Client: The target is a winged helix-turn-helix transcriptional regulator from Streptomyces.

Target sequence: MTRRRLDPNVCGVTAAVAVIDGKWKTALLWLLESGPHRPAELLRRLPGLSEKVLSEALREMAEDGLVHREVYDVLPPKTVYSLTAFGRELAEALAPLSDWGHRRLEKLAESGLPVAAS

Starting minibinder: SREEEMARVVKKIRNLSIFLKPAKKPVKFWARHIKRISKKLREDKNLSEEERKRLEKELRASKEDYDFYKILFKALAEALEEAKAELAALQ

Consultant: Every structure and binding outcome here is predicted, not measured.

Client: Binder Arg32 forms a salt bridge with target Glu106. How would affinity compare after Arg32 to Leu?

Consultant: It is predicted to be lower. Leucine finds no lasting contact, so the charge pair probably matters.

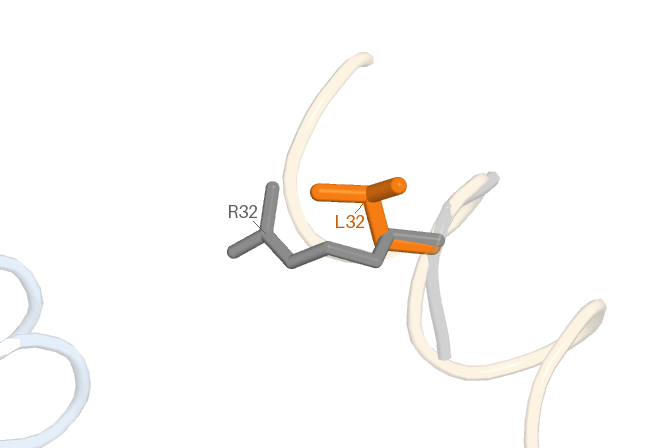
Arg32 to Leu, with the old side chain gray, the new orange and target residues, when near enough to appear, blue. Dashes in these pictures mark polar contacts in a single prediction; some don't hold up in repeat predictions, and the text doesn't count them.

Client: What do Ile18 to Phe and Phe68 to Trp do together? Ile18 grazes target Ala95, and Phe68 rests on target Lys23, Trp24 and Ala27.

Consultant: They weaken predicted binding. Phe18 settles against Ala95, but Trp68 loses Ala27. Either larger side chain could be a poor fit.

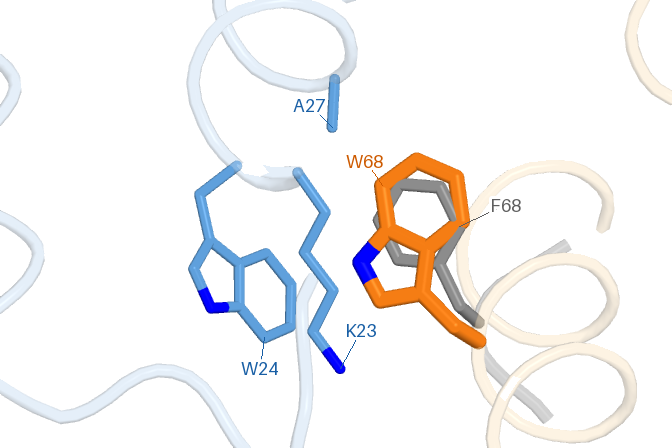
Phe68 to Trp, with target Lys23, Trp24 and Ala27.

Client: Binder Asn15 hydrogen-bonds to target Glu33 and Glu92. Do we lose affinity with Asn15 to Arg?

Consultant: No, a gain is predicted, and this becomes the baseline. Arginine forms salt bridges with both glutamates, despite target Arg88 nearby. Its charge or its longer chain may help.

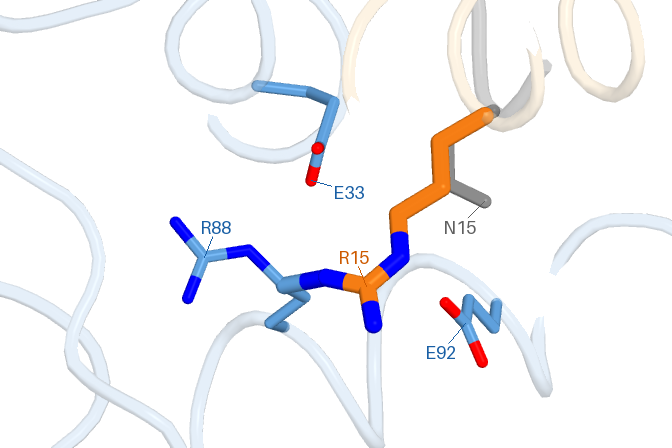
Asn15 to Arg, with target Glu33, Arg88 and Glu92.

Client: Is Lys12 to Leu with Glu64 to Asp deleterious? Lys12 hydrogen-bonds to the backbone of target Ser34, while Glu64 skims target Lys23.

Consultant: Yes, strongly so in the predictions. Leu12 touches Ser34 without that bond, and Asp64 stays peripheral. The lost bond is a plausible cause, though neither mutation is isolated.

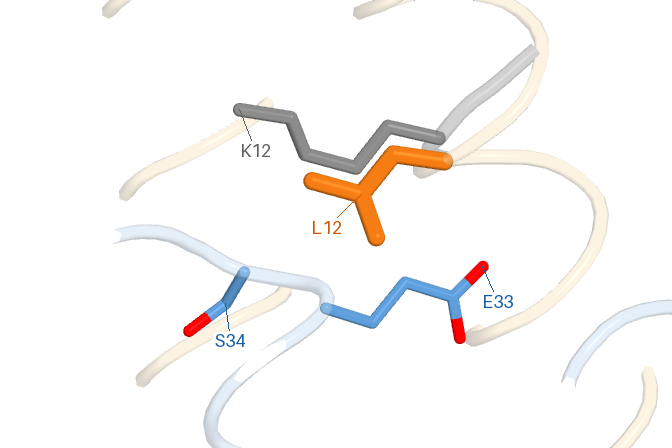
Lys12 to Leu, with target Glu33 and Ser34.

Client: I need something at least as good as the baseline. Does Ala75 to Leu, where alanine touches target Arg45, clear that bar?

Consultant: No, it is predicted to fall far short. Leucine keeps that contact, but binder Lys12 leaves target Ser34, and binder Arg15 loses its bridge to target Glu92. Bulk on the second helix may displace the first.

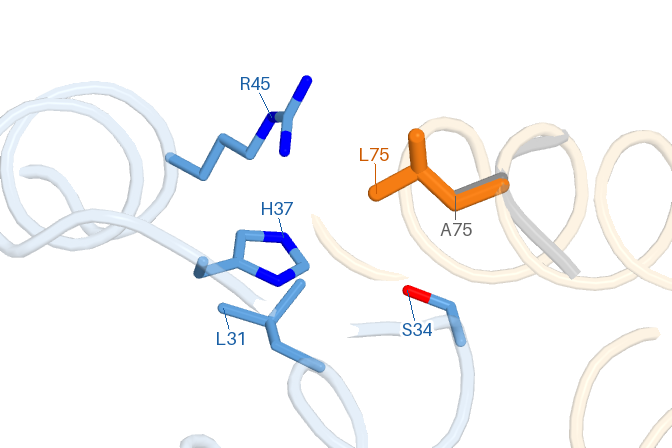
Ala75 to Leu, with target Leu31, Ser34, His37 and Arg45.

Client: Binder Glu82 pairs with target Arg45. Is Glu82 to Lys better or worse?

Consultant: Much worse, as modelled. The salt bridge disappears, and binder Lys12 again leaves target Ser34. Lysine probably replaces attraction to Arg45 with repulsion.

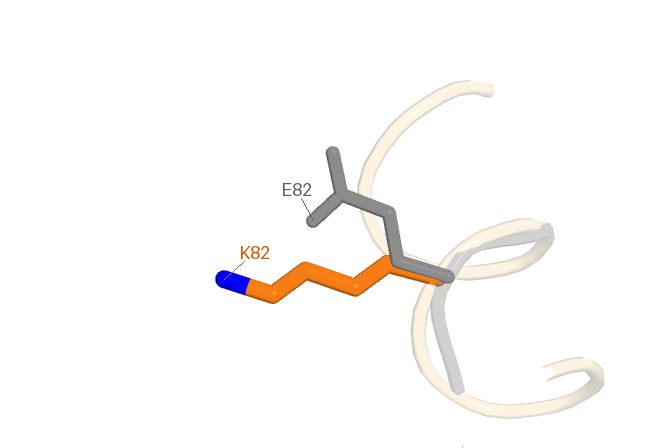
Glu82 to Lys, with no target residue near enough to show.

Client: Imagine a variant differing only by Tyr69 to Glu, where the ring lies against target His102. How does it compare?

Consultant: Expected affinity is far lower. Glutamate holds no steady contact, suggesting that the aromatic packing is important.

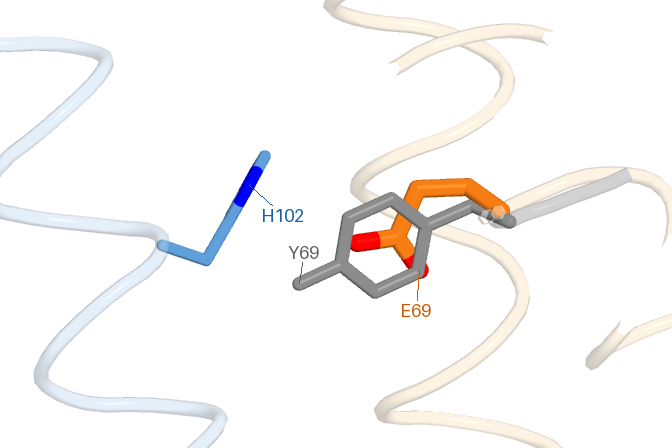
Tyr69 to Glu, with target His102.

Client: Binder Pro22 sits against target Trp30 and Ala95. What does Pro22 to Gln do?

Consultant: It strengthens predicted binding and joins Arg15 in the baseline. Glutamine keeps both contacts and hydrogen-bonds to target Ser98 and the backbone of Asp99. Those bonds likely help, and removing proline may also steady the helix.

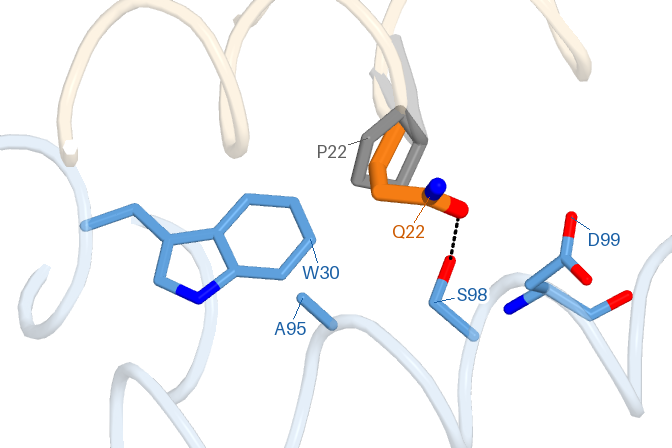
Pro22 to Gln, with target Trp30, Ala95, Ser98 and Asp99.

Client: Do we lose affinity with Phe19 to His plus Lys25 to Ser? Phe19 contacts target Trp30, Glu33, Ala91 and Glu92; Lys25 pairs with target Asp99 and touches His102.

Consultant: Yes, computed affinity falls. His19 hydrogen-bonds to target Trp30 but gives up Ala91 and Glu92, while Ser25 keeps only His102. Reduced packing, the missing salt bridge or both could be responsible.

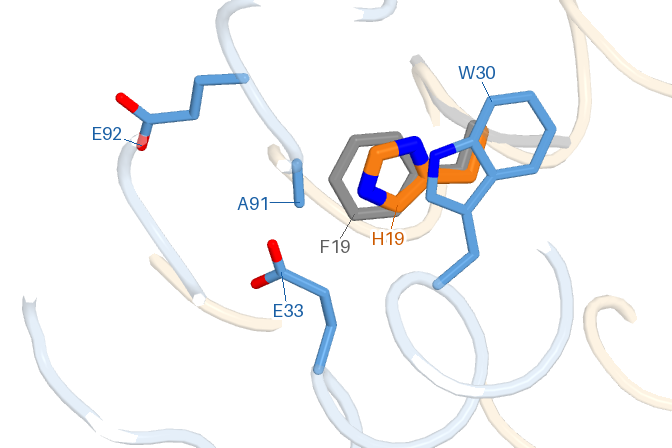
Phe19 to His, with target Trp30, Glu33, Ala91 and Glu92.

Client: Binder His33 leans on target Val115. Is His33 to Ile deleterious?

Consultant: No, it is predicted to be neutral, so the baseline stands. Isoleucine also meets Val115, which may be all this position needs.

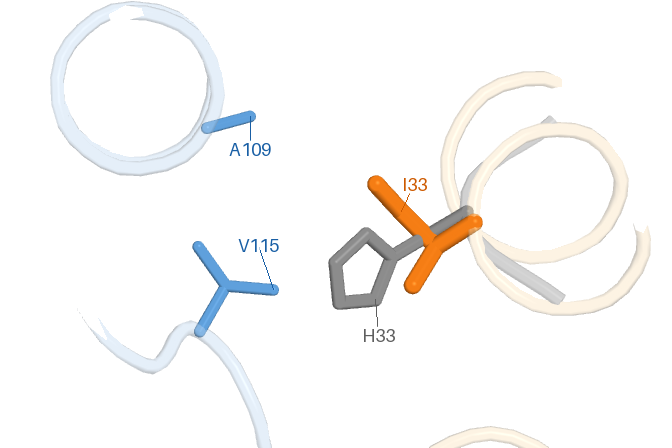
His33 to Ile, with target Ala109 and Val115.

Client: Does Phe19 to Met with Trp30 to Phe match the baseline? Phe19 spans target Trp30, Glu33, Ala91 and Glu92, and the binder's Trp30 covers target Val115 and Ala116.

Consultant: No, predicted binding is far weaker. Met19 loses Ala91 and Glu92, as histidine does, and Phe30 touches target Leu105 instead of its former partners. Both original rings may fit better, but their effects cannot be separated.

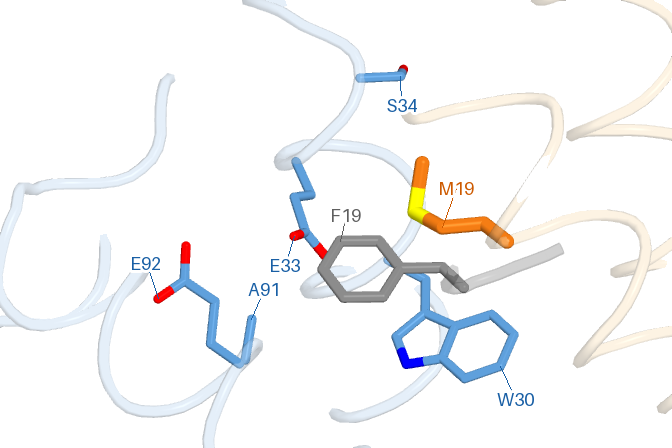
Phe19 to Met, with target Trp30, Glu33, Ala91 and Glu92.

Client: In the current baseline, Ala75 only brushes target Leu31, Arg45 and Leu46. Is Ala75 to Leu better or worse here?

Consultant: Worse, by prediction. Leucine presses against Leu31 and Arg45, but binder Leu16 loses target Ser34 and binder Phe19 loses target Glu92. Again, bulk here seems to disturb the first helix.

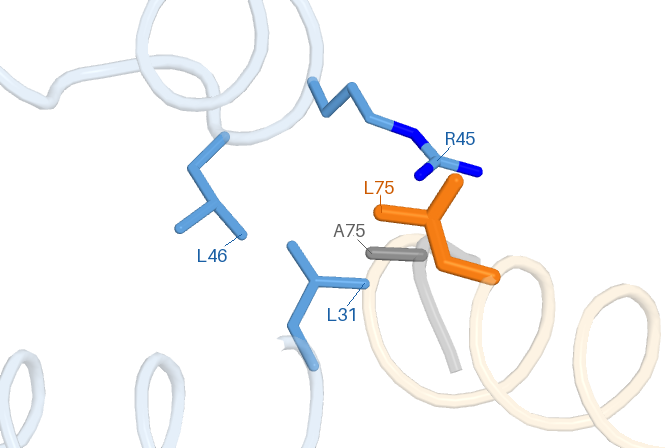
Ala75 to Leu, with target Leu31, Arg45 and Leu46.

Client: How would Phe29 to Ala with Leu76 to Pro compare? Phe29 nestles among target His102, Leu105, Glu106, Ala109 and Val115, and Leu76 meets target Trp30.

Consultant: Predicted affinity is far lower, and the binder cannot be placed reliably, so new contacts are unknown. Removing the ring or breaking the helix with proline could each explain it.

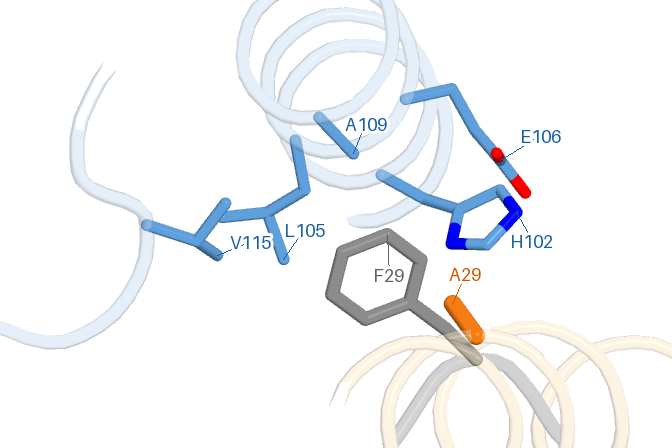
Phe29 to Ala, overlaid on the baseline pose, with target His102, Leu105, Glu106, Ala109 and Val115.

Client: Binder Arg15 bridges target Glu33 and Glu92, close to Arg88. What does Arg15 to Leu do?

Consultant: Predicted binding holds steady, and Arg15 stays. Leucine lies against both glutamates without salt bridges. Perhaps packing matters more than charge here, or relief from Arg88's repulsion offsets the loss.

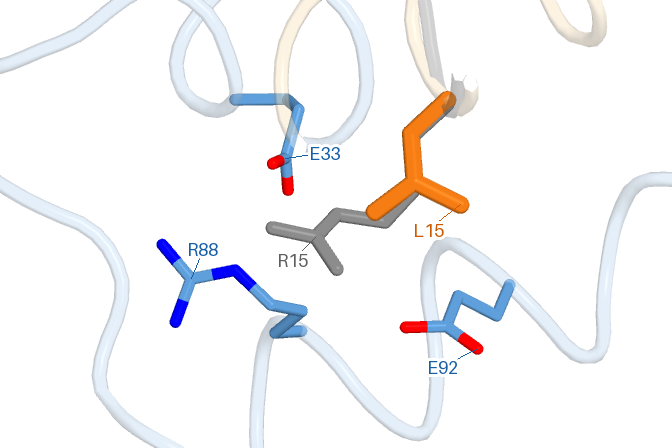
Arg15 to Leu, with target Glu33, Arg88 and Glu92.

Client: Do Pro26 to Gly and Glu58 to Asp cost affinity? Pro26 hardly reaches target His102, and Glu58 hydrogen-bonds to the backbone of target Val115.

Consultant: No, predicted affinity rises, and both enter the baseline. Asp58 bonds to the target backbone at Val115 and Ala116. Gly26 stays marginal, but the backbone of binder Gln22 now bonds to His102. The shorter acid, the removal of proline or both may help.

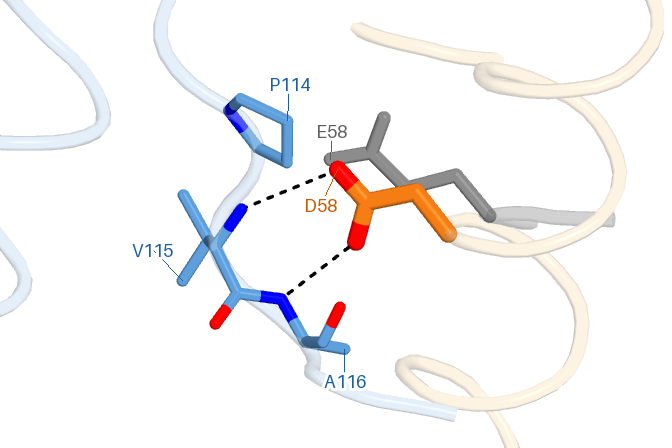
Glu58 to Asp, with target Pro114, Val115 and Ala116.

Client: Binder Asp65 grazes target Ala116. Is Asp65 to Tyr harmful?

Consultant: No, it is neutral in the predictions and is not kept. Tyrosine rests more fully on Ala116, a contact that apparently adds little.

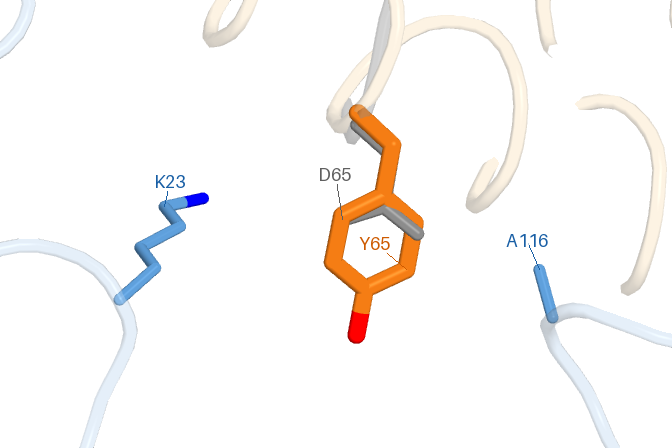
Asp65 to Tyr, with target Lys23 and Ala116.

Client: Binder Leu72 contacts target Ala27 and Trp30. Is Leu72 to Met at least as good as the baseline?

Consultant: Yes, it is predicted to match it, though leucine stays. Methionine keeps both contacts, so either hydrophobic chain seems to serve.

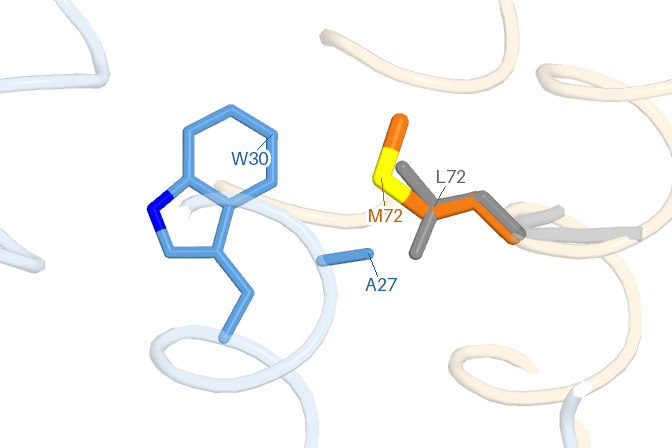
Leu72 to Met, with target Ala27 and Trp30.

Client: Is His33 to Tyr, at the contact with target Val115, better or worse?

Consultant: Neither; modelled binding is about equal, and histidine stays. Tyrosine adds target Ala109 and a hydrogen bond to the backbone of Val115. The contacts don't explain why no gain follows.

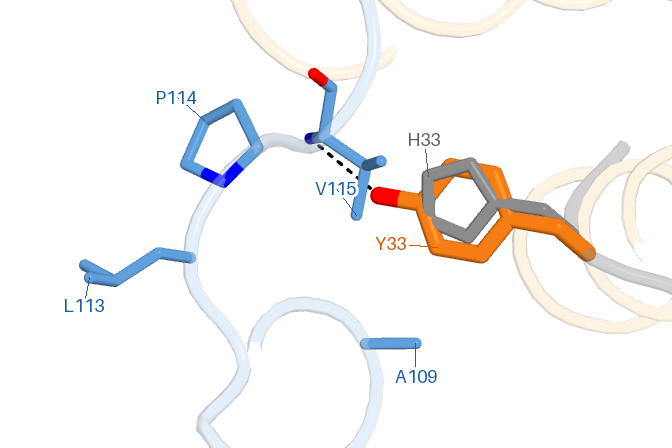
His33 to Tyr, with target Ala109, Leu113, Pro114 and Val115.

Client: Which design is best overall?

Consultant: The one carrying Asn15 to Arg, Pro22 to Gln, Pro26 to Gly and Glu58 to Asp. It is predicted to bind far better than the start, with a confidently modelled interface.

Its sequence: SREEEMARVVKKIRRLSIFLKQAKKGVKFWARHIKRISKKLREDKNLSEEERKRLEKDLRASKEDYDFYKILFKALAEALEEAKAELAALQ

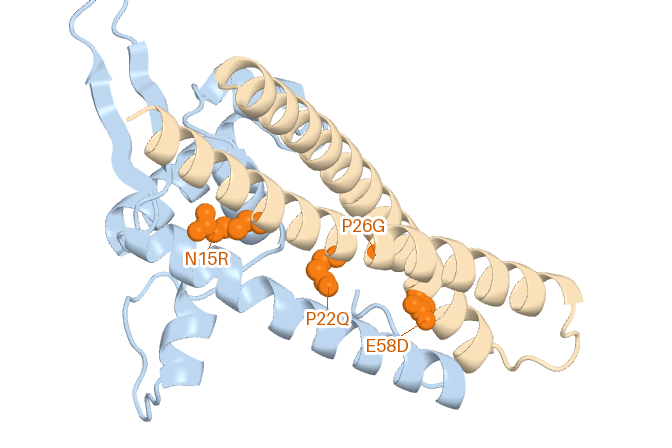
The final complex, with the target pale blue, the binder pale orange and the mutated side chains as orange spheres.

Client: What does this target want from a binder?

Consultant: The predictions favor a hydrophobic face built from both helices. Binder Phe19, Leu72 and Leu76 gather around target Trp30, with methionine tolerated at 72. Aromatic side chains suit binder position 69, against target His102, and probably 19, 29, 30 and 68, although the evidence for those comes from paired mutations.

Around that face, they favor complementary charges: binder Arg32 against target Glu106, binder Glu82 against target Arg45, and possibly binder Lys25 against target Asp99. Hydrogen bonding from binder Gln22, and perhaps Lys12 and Asp58, also looks useful. Binder position 15 takes arginine or leucine, and 33 takes histidine, isoleucine or tyrosine.

They disfavor leucine in place of the small Ala75, breaking the charge pairs at 32 and 82, and probably proline within the binder's contacting helices. Extra contacts alone do not guarantee a predicted gain, especially when they cost others elsewhere.